Student: Which two sequences are we starting from?

Tutor: The target is a LuxR family transcriptional regulator from Muribaculaceae, possibly just one domain of it: MRIVIVTADTARAVGLRWVINHYFELEANVVAPIASVASEIDDSDTGATVYMVDADVWCSMADFFIPRRQRTIVIGTRAGMFSTVQSEGDMVEELRSRIDGMSAIAVEQSLPGLSHREVEVLRHIALGHLNKEIADALGISINTVLSHRKNITAKLGIRSASGLSVYAMMNGYLSPVEIQ

The starting design is a 94-residue minibinder: SKAKKLIKLAKSDKLSKEEKKLARNFLVFIGFMFGYDVDMEDDSEEDFEEMENFLEDIEESEDQGESLKDMIEIALKAFKNQPRLYEGLEEIAQ

Folding the sequences together gives this model.
Amino acid sequence: MRIVIVTADTARAVGLRWVINHYFELEANVVAPIASVASEIDDSDTGATVYMVDADVWCSMADFFIPRRQRTIVIGTRAGMFSTVQSEGDMVEELRSRIDGMSAIAVEQSLPGLSHREVEVLRHIALGHLNKEIADALGISINTVLSHRKNITAKLGIRSASGLSVYAMMNGYLSPVEIQ
Amino acid sequence: SKAKKLIKLAKSDKLSKEEKKLARNFLVFIGFMFGYDVDMEDDSEEDFEEMENFLEDIEESEDQGESLKDMIEIALKAFKNQPRLYEGLEEIAQ
Repeated sequence: MRIVIVTADTARAVGLRWVINHYFELEANVVAPIASVASEIDDSDTGATVYMVDADVWCSMADFFIPRRQRTIVIGTRAGMFSTVQSEGDMVEELRSRIDGMSAIAVEQSLPGLSHREVEVLRHIALGHLNKEIADALGISINTVLSHRKNITAKLGIRSASGLSVYAMMNGYLSPVEIQ
Repeated sequence: SKAKKLIKLAKSDKLSKEEKKLARNFLVFIGFMFGYDVDMEDDSEEDFEEMENFLEDIEESEDQGESLKDMIEIALKAFKNQPRLYEGLEEIAQ
């Protein structure tokens, strides 16, 4: 695993590289967010690449980041983003949690094209949870749960909860122990 | 509502093909940040309707009502060199 940091903020780049090198023993490369950056990023690497990118840079370079979104950490101050305005210890703890979460998703990559949120919804469906229970557990609206179910159904071609449960077990999302 | 205005902007005949793609990519970004993986490659009315419903859910949440404003501010920074898109986003931010 290697980390590519895409930011125009030099202090952010230096600070993040130091944190990654010091606490994670990972290769960290800094790349300027310029028009040619996509051609300069080596996608032929056989290892997993994780991107750390400023929110506005993500938006301006969306053609590059949309296909890679499940392995992208967005830097910003809003909820859901990785903040660089927190303590060193809090930054390290959050970054470790996000990297560990990305490793868990990589293990589940046998599922065709499901997002992280869709995988979470699939697990809840397979456990027999109601849409309201799923919404409460994930902190989202029932309408958003229904949209995720529609996307899952379309991607997998499976409409029944029992079919989704079997699919999740066969593809390693659930063990027979978890269902029992 | 900001959700309806964002969808209207992304569909606007005033925007070029390239500007419409940037606007759609911004909607996908919002989805990504809130755990909603949407595919808007083909501009289908169904995709726009689903995105609108999702954005309305965000906007109606008391804890997340300011979240669309924050996302629009990010877009304003990202698209400062896209005058028509910038102007449309600026009007929505008000």

Student: Where does it sit?

Tutor: Binder helices 2 and 4 cover a patch including the target's Ala55, Trp58, Cys59, Ile66, Val74 and Met81, bordered by its charged Asp56, Asp63, Arg69 and Arg78. A binder loop and helix 3 reach toward the target's Ser147 and Lys150. All structures here, and the binding verdicts drawn from them, are computed rather than measured.

Student: What happens with S67T and K77A in helix 4? Ser67 has no steady contact, while Lys77 forms a salt bridge with the target's Asp56.

Tutor: This mutant is predicted to bind worse than the start. Ala77 still touches Asp56 but cannot pair with its charge, and the binder's Phe29 loses the target's Ala55 and Val74. Thr67 makes no steady contact. The missing bridge is a plausible cause, though neither mutation is isolated.

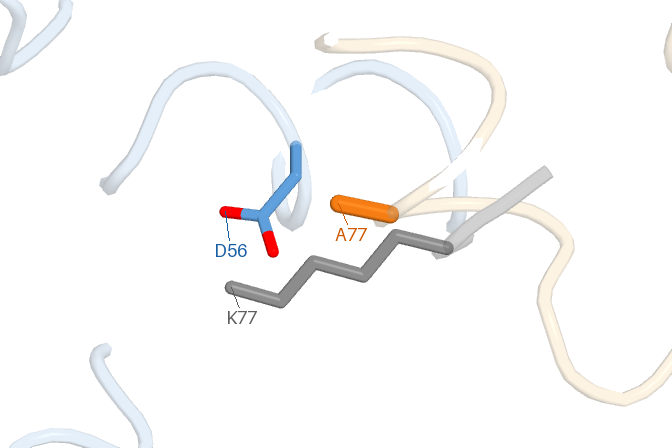
K77A beside the target's Asp56, with the old side chain gray, the new one orange and target residues blue. Dashes in these pictures mark polar contacts in a single prediction; the discussion ignores those that don't recur across predictions.

Student: And F34Q, where the helix 2 phenylalanine only grazes the target's Arg117?

Tutor: Predicted binding is essentially unchanged. Gln34 finds no steady partner, and the ring apparently contributed little.

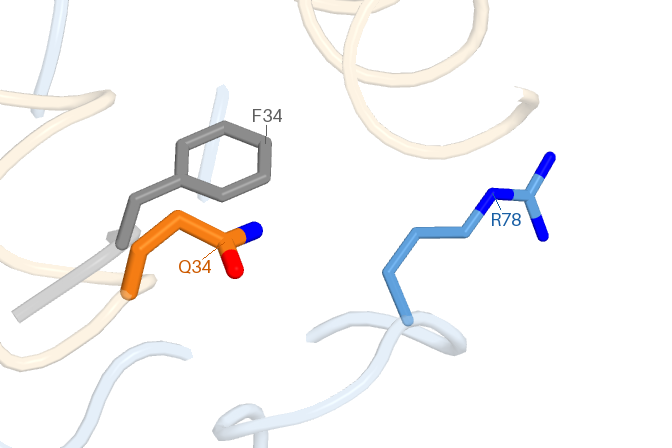
F34Q, shown with the target's Arg78.

Student: How about F34Y with D57S? Phe34 has that same glancing contact, and Asp57 in helix 3 hydrogen-bonds to the target's Ser141 and Thr144.

Tutor: The pair is favored by the calculation and becomes the current lead. The pose shifts, Tyr34 rests against the target's Ala79, and Ser57 has no steady contact. Either the new packing or release from the old hydrogen bonds might allow a better fit.

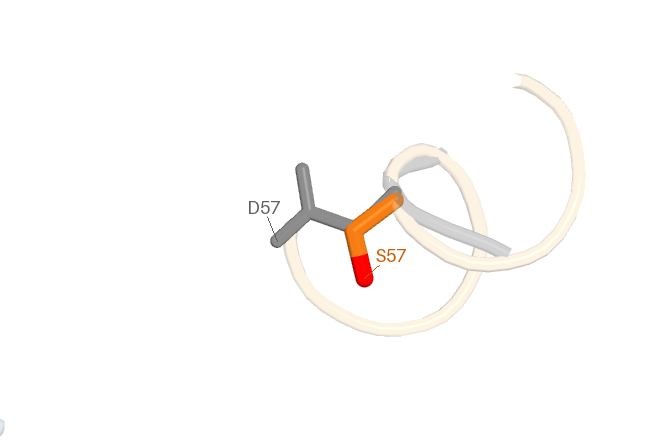
D57S, with the old binder laid onto the new pose and no target residue near enough to draw.

Student: Next are D37L and E50Q. In the lead, loop residue Asp37 forms a salt bridge with the target's Arg69, and Glu50 in helix 3 has no lasting contact.

Tutor: This is expected to be a far weaker binder, with no reliable pose. Leucine cannot supply the charge that complemented Arg69, so I suspect position 37, although Glu50 changes too.

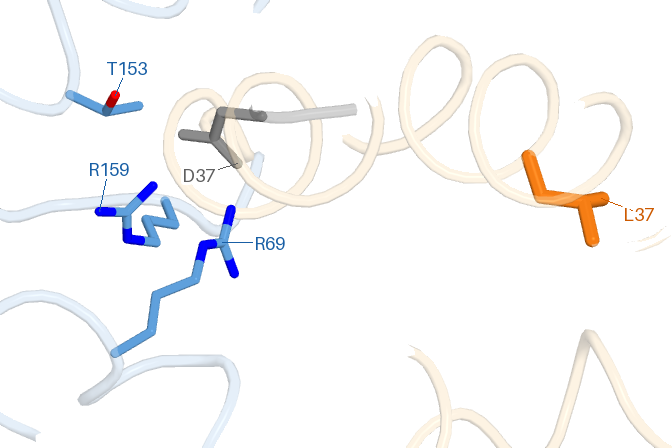
D37L laid onto the earlier pose, near the target's Arg69, Thr153 and Arg159.

Student: What about K21H with D37W? Lys21 in helix 2 pairs with the target's Asp63, and Asp37 with its Arg69.

Tutor: Predicted binding is sharply reduced, and again the binder cannot be placed confidently. Tryptophan is bulky and uncharged, and histidine is mostly neutral, so both salt bridges are probably forfeited. Two mutants now implicate Asp37, though neither changes it alone.

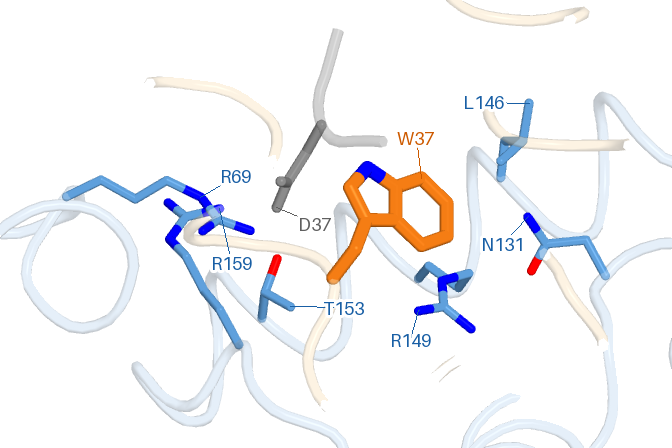
D37W laid onto the earlier pose, with target residues including Arg69, Arg149 and Arg159.

Student: In helix 4, Asp70 bridges to the target's Arg78, and Lys77 now just lies against its Asp56. How do D70E and K77H fare?

Tutor: They underperform the current lead in silico. Glu70 keeps the bridge and His77 still touches Asp56, so the contacts offer no clear explanation. Histidine's weaker positive charge may suit that acidic neighbor less well.

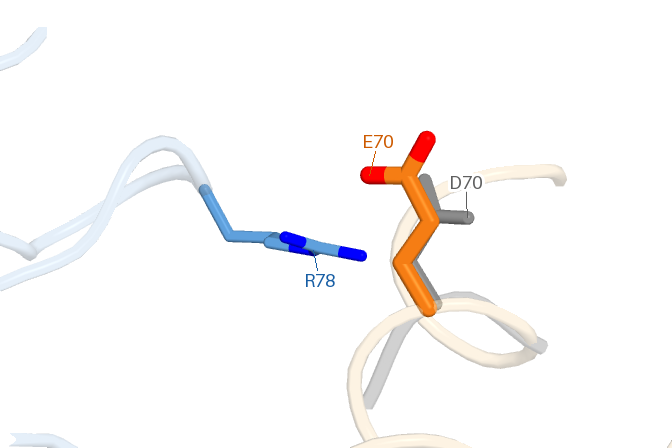
D70E and the target's Arg78, with the old binder laid onto the new pose.

Student: And D39V, at a loop position without a steady target contact?

Tutor: Predicted binding is improved, making this the current lead. Val39 packs against the target's Ile66, and the binder's Asp37 gains a hydrogen bond to the target's Gln70, although the binder's Asn25 loses one to Asp63. The gain likely comes from putting a nonpolar side chain beside an isoleucine.

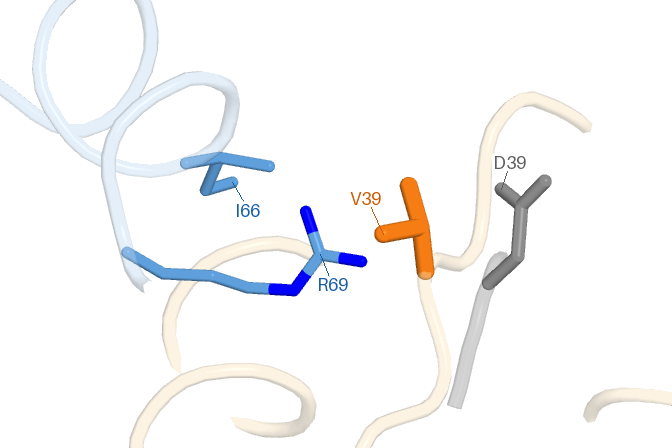
D39V near the target's Ile66 and Arg69, with the old binder laid onto the new pose.

Student: What does D70E do alone, given Asp70's bridge to the target's Arg78?

Tutor: The calculation shows no real preference. The longer acid makes the same bridge, which points toward K77H as the trouble in the earlier pair.

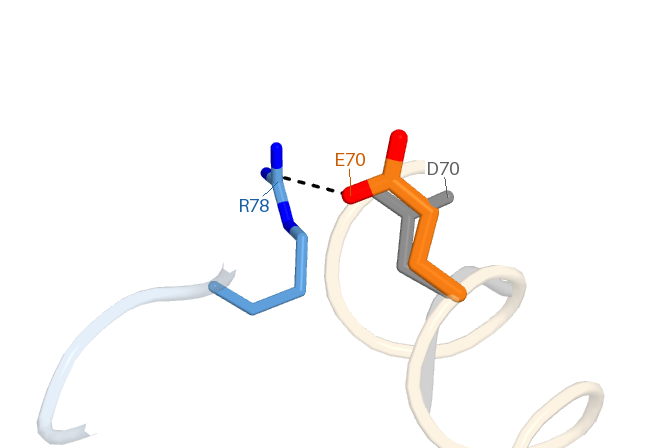
D70E by the target's Arg78, with the old binder laid onto the new pose.

Student: Then D70Q with M71S? Asp70 pairs with the target's Arg78, and neighboring Met71 packs against its Met81.

Tutor: That mutant is strongly disfavored by the calculation. Gln70 touches Arg78 without a salt bridge, and Ser71 leaves Met81 and merely brushes Arg78. New contacts elsewhere, including a bridge from the binder's Glu50 to the target's Arg149, do not compensate. Lost charge, lost packing or both could be responsible.

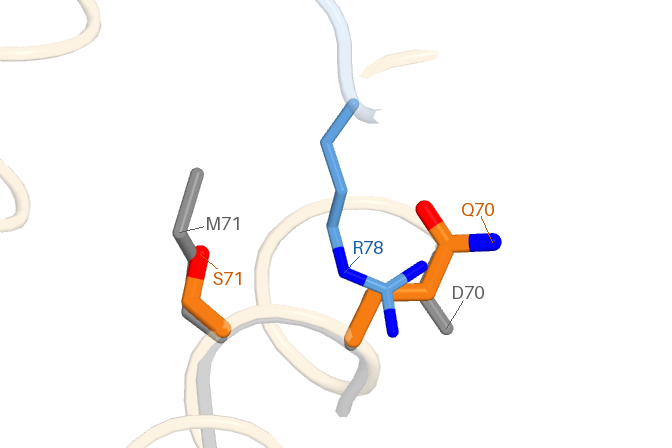
D70Q and M71S near the target's Arg78, with the old binder laid onto the new pose.

Student: Met33 in helix 2 lies against the target's Val74 and Met81. What comes of M33N?

Tutor: It is predicted to bind much worse. Asn33 touches Val74 and Gly80 but loses Met81, and the binder's Val39 comes off the target's Ile66. A short polar amide seems a poor substitute for a long, flexible, nonpolar chain on this greasy surface.

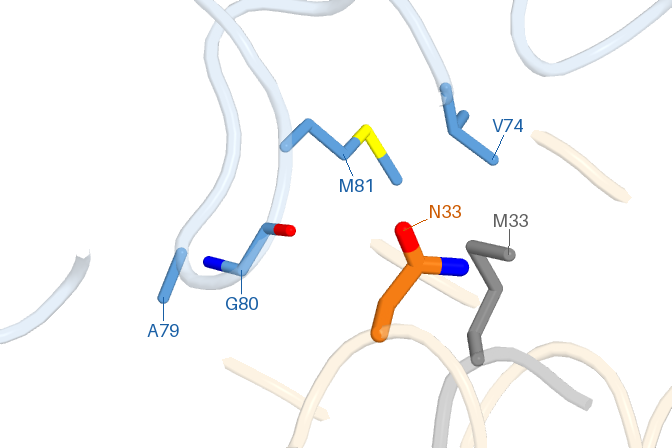
M33N among the target's Val74, Ala79, Gly80 and Met81.

Student: And E73D, where helix 4 has no steady hold on the target?

Tutor: Predicted binding stays about level. Asp73 also lacks a partner, so shortening this acid presumably matters little.

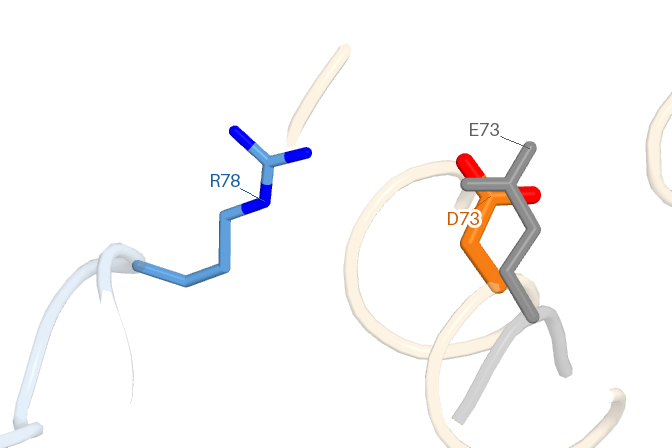
E73D, shown with the target's Arg78.

Student: What of V28T and F79Y? Val28 in helix 2 touches the target's Ile66, and Phe79 in helix 4 touches its Cys59.

Tutor: Together they outperform the current lead in silico and replace it. Thr28, similar in shape to valine, stays on Ile66. Tyr79 keeps the ring contact and adds a hydrogen bond to the backbone of Cys59. That bond is an appealing explanation, but the two mutations are not separated.

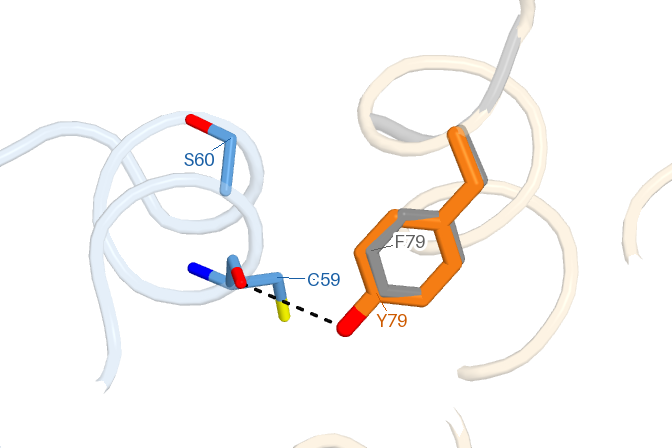
F79Y by the target's Cys59 and Ser60, with the old binder laid onto the new pose.

Student: How do N25D and Y36L do? Asn25 in helix 2 rests on the target's Ala62, and loop residue Tyr36 on its Ser147.

Tutor: The mutant is expected to bind about as well as the lead. The pose shifts, Asp25 keeps Ala62 but sits near the like charge of the target's Asp63, and Leu36 has no steady contact. The contacts don't explain why these apparent drawbacks cost so little.

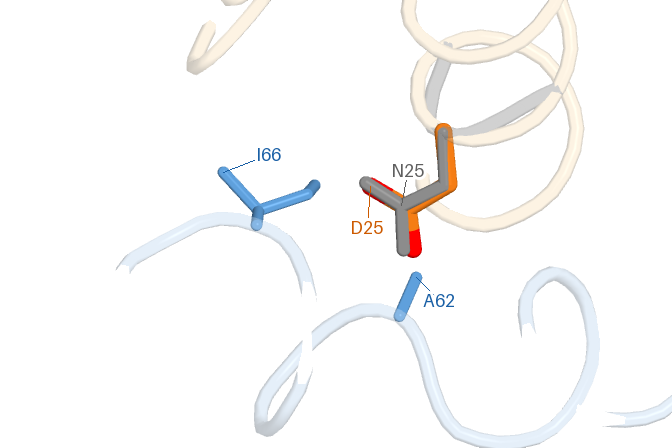
N25D near the target's Ala62 and Ile66, with the old binder laid onto the new pose.

Student: And Y34N with G35N? Tyr34 packs against the target's Ala79, while Gly35 in the loop skims its Thr144 and Ser147.

Tutor: Predicted binding hardly moves. Asn34 makes a backbone hydrogen bond with the target's Asn143, and Asn35 only lightly touches the nearby polar surface. Position 34 appears not to require a ring.

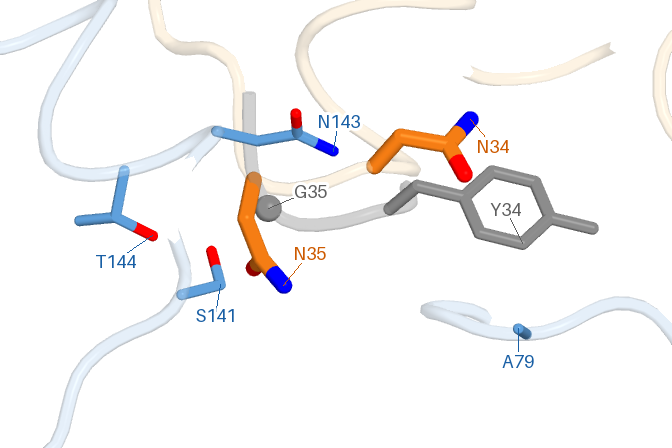
Y34N and G35N with the target's Ala79, Ser141, Asn143 and Thr144.

Student: What about D70E on this lead, where Asp70 still bridges to the target's Arg78?

Tutor: Once more, predicted binding is about the same. The bridge survives, suggesting that the arginine accommodates either length of acid.

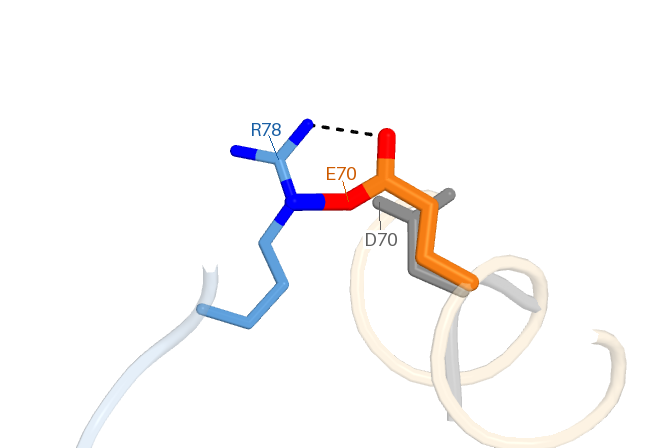
D70E next to the target's Arg78.

Student: And F29D with M71V? Phe29 in helix 2 contacts the target's Ala55, Trp58, Cys59, Val74 and Met81, and Met71 also touches Met81.

Tutor: This is expected to be a much weaker binder, and no dependable pose emerges. Replacing a ring with a charge in a hydrophobic hollow is the likeliest cause, though the shorter Val71 may contribute.

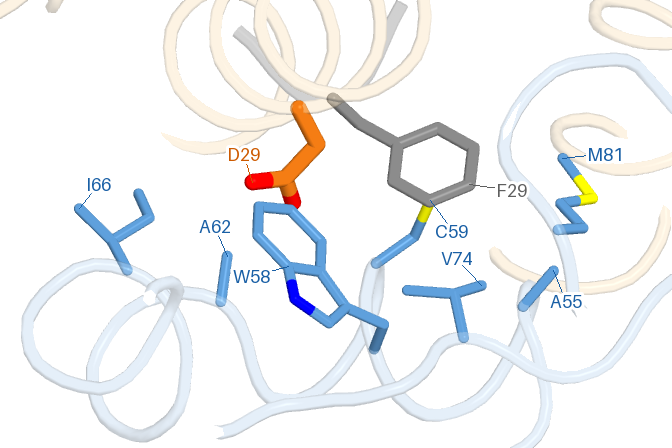
F29D laid onto the earlier pose, among target residues including Trp58, Cys59, Val74 and Met81.

Student: Which design comes out best overall?

Tutor: The one carrying V28T, F34Y, D39V, D57S and F79Y. It has a confidently modelled interface and is predicted to bind far better than the start: SKAKKLIKLAKSDKLSKEEKKLARNFLTFIGFMYGYDVVMEDDSEEDFEEMENFLESIEESEDQGESLKDMIEIALKAYKNQPRLYEGLEEIAQ

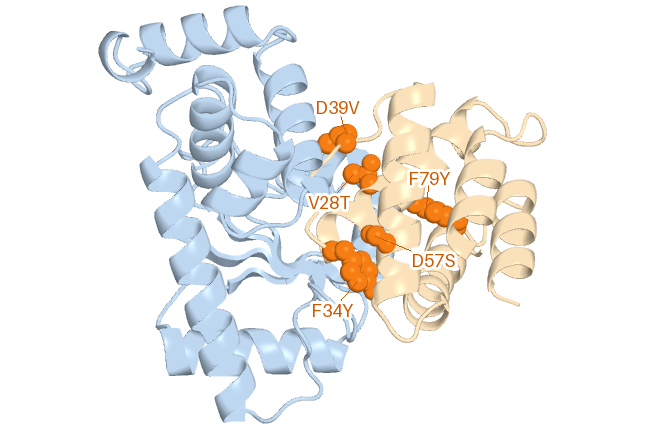
The final complex, with the target pale blue, the binder pale orange and side chains that differ from the start as orange spheres.

Student: So what does this target want from a binder?

Tutor: The predictions favor a nonpolar center, with binder Phe29, Met33, Met71 and Ile74 covering the patch around the target's Met81, and Val39 against its Ile66. Around that, they favor matched charges: Asp37 for the target's Arg69, either acid at 70 for its Arg78, and lysines at 21 and 77 for its Asp63 and Asp56. Tyrosine at 79 offers both packing and a hydrogen bond at the target's Cys59, while binder positions 34 and 73 look tolerant.

They argue against short polar or charged residues in the center and against removing the surrounding charges, especially by putting a hydrophobe at 37. Of these warnings, only the one at Met33 rests on a single mutation; the others are inferred from pairs.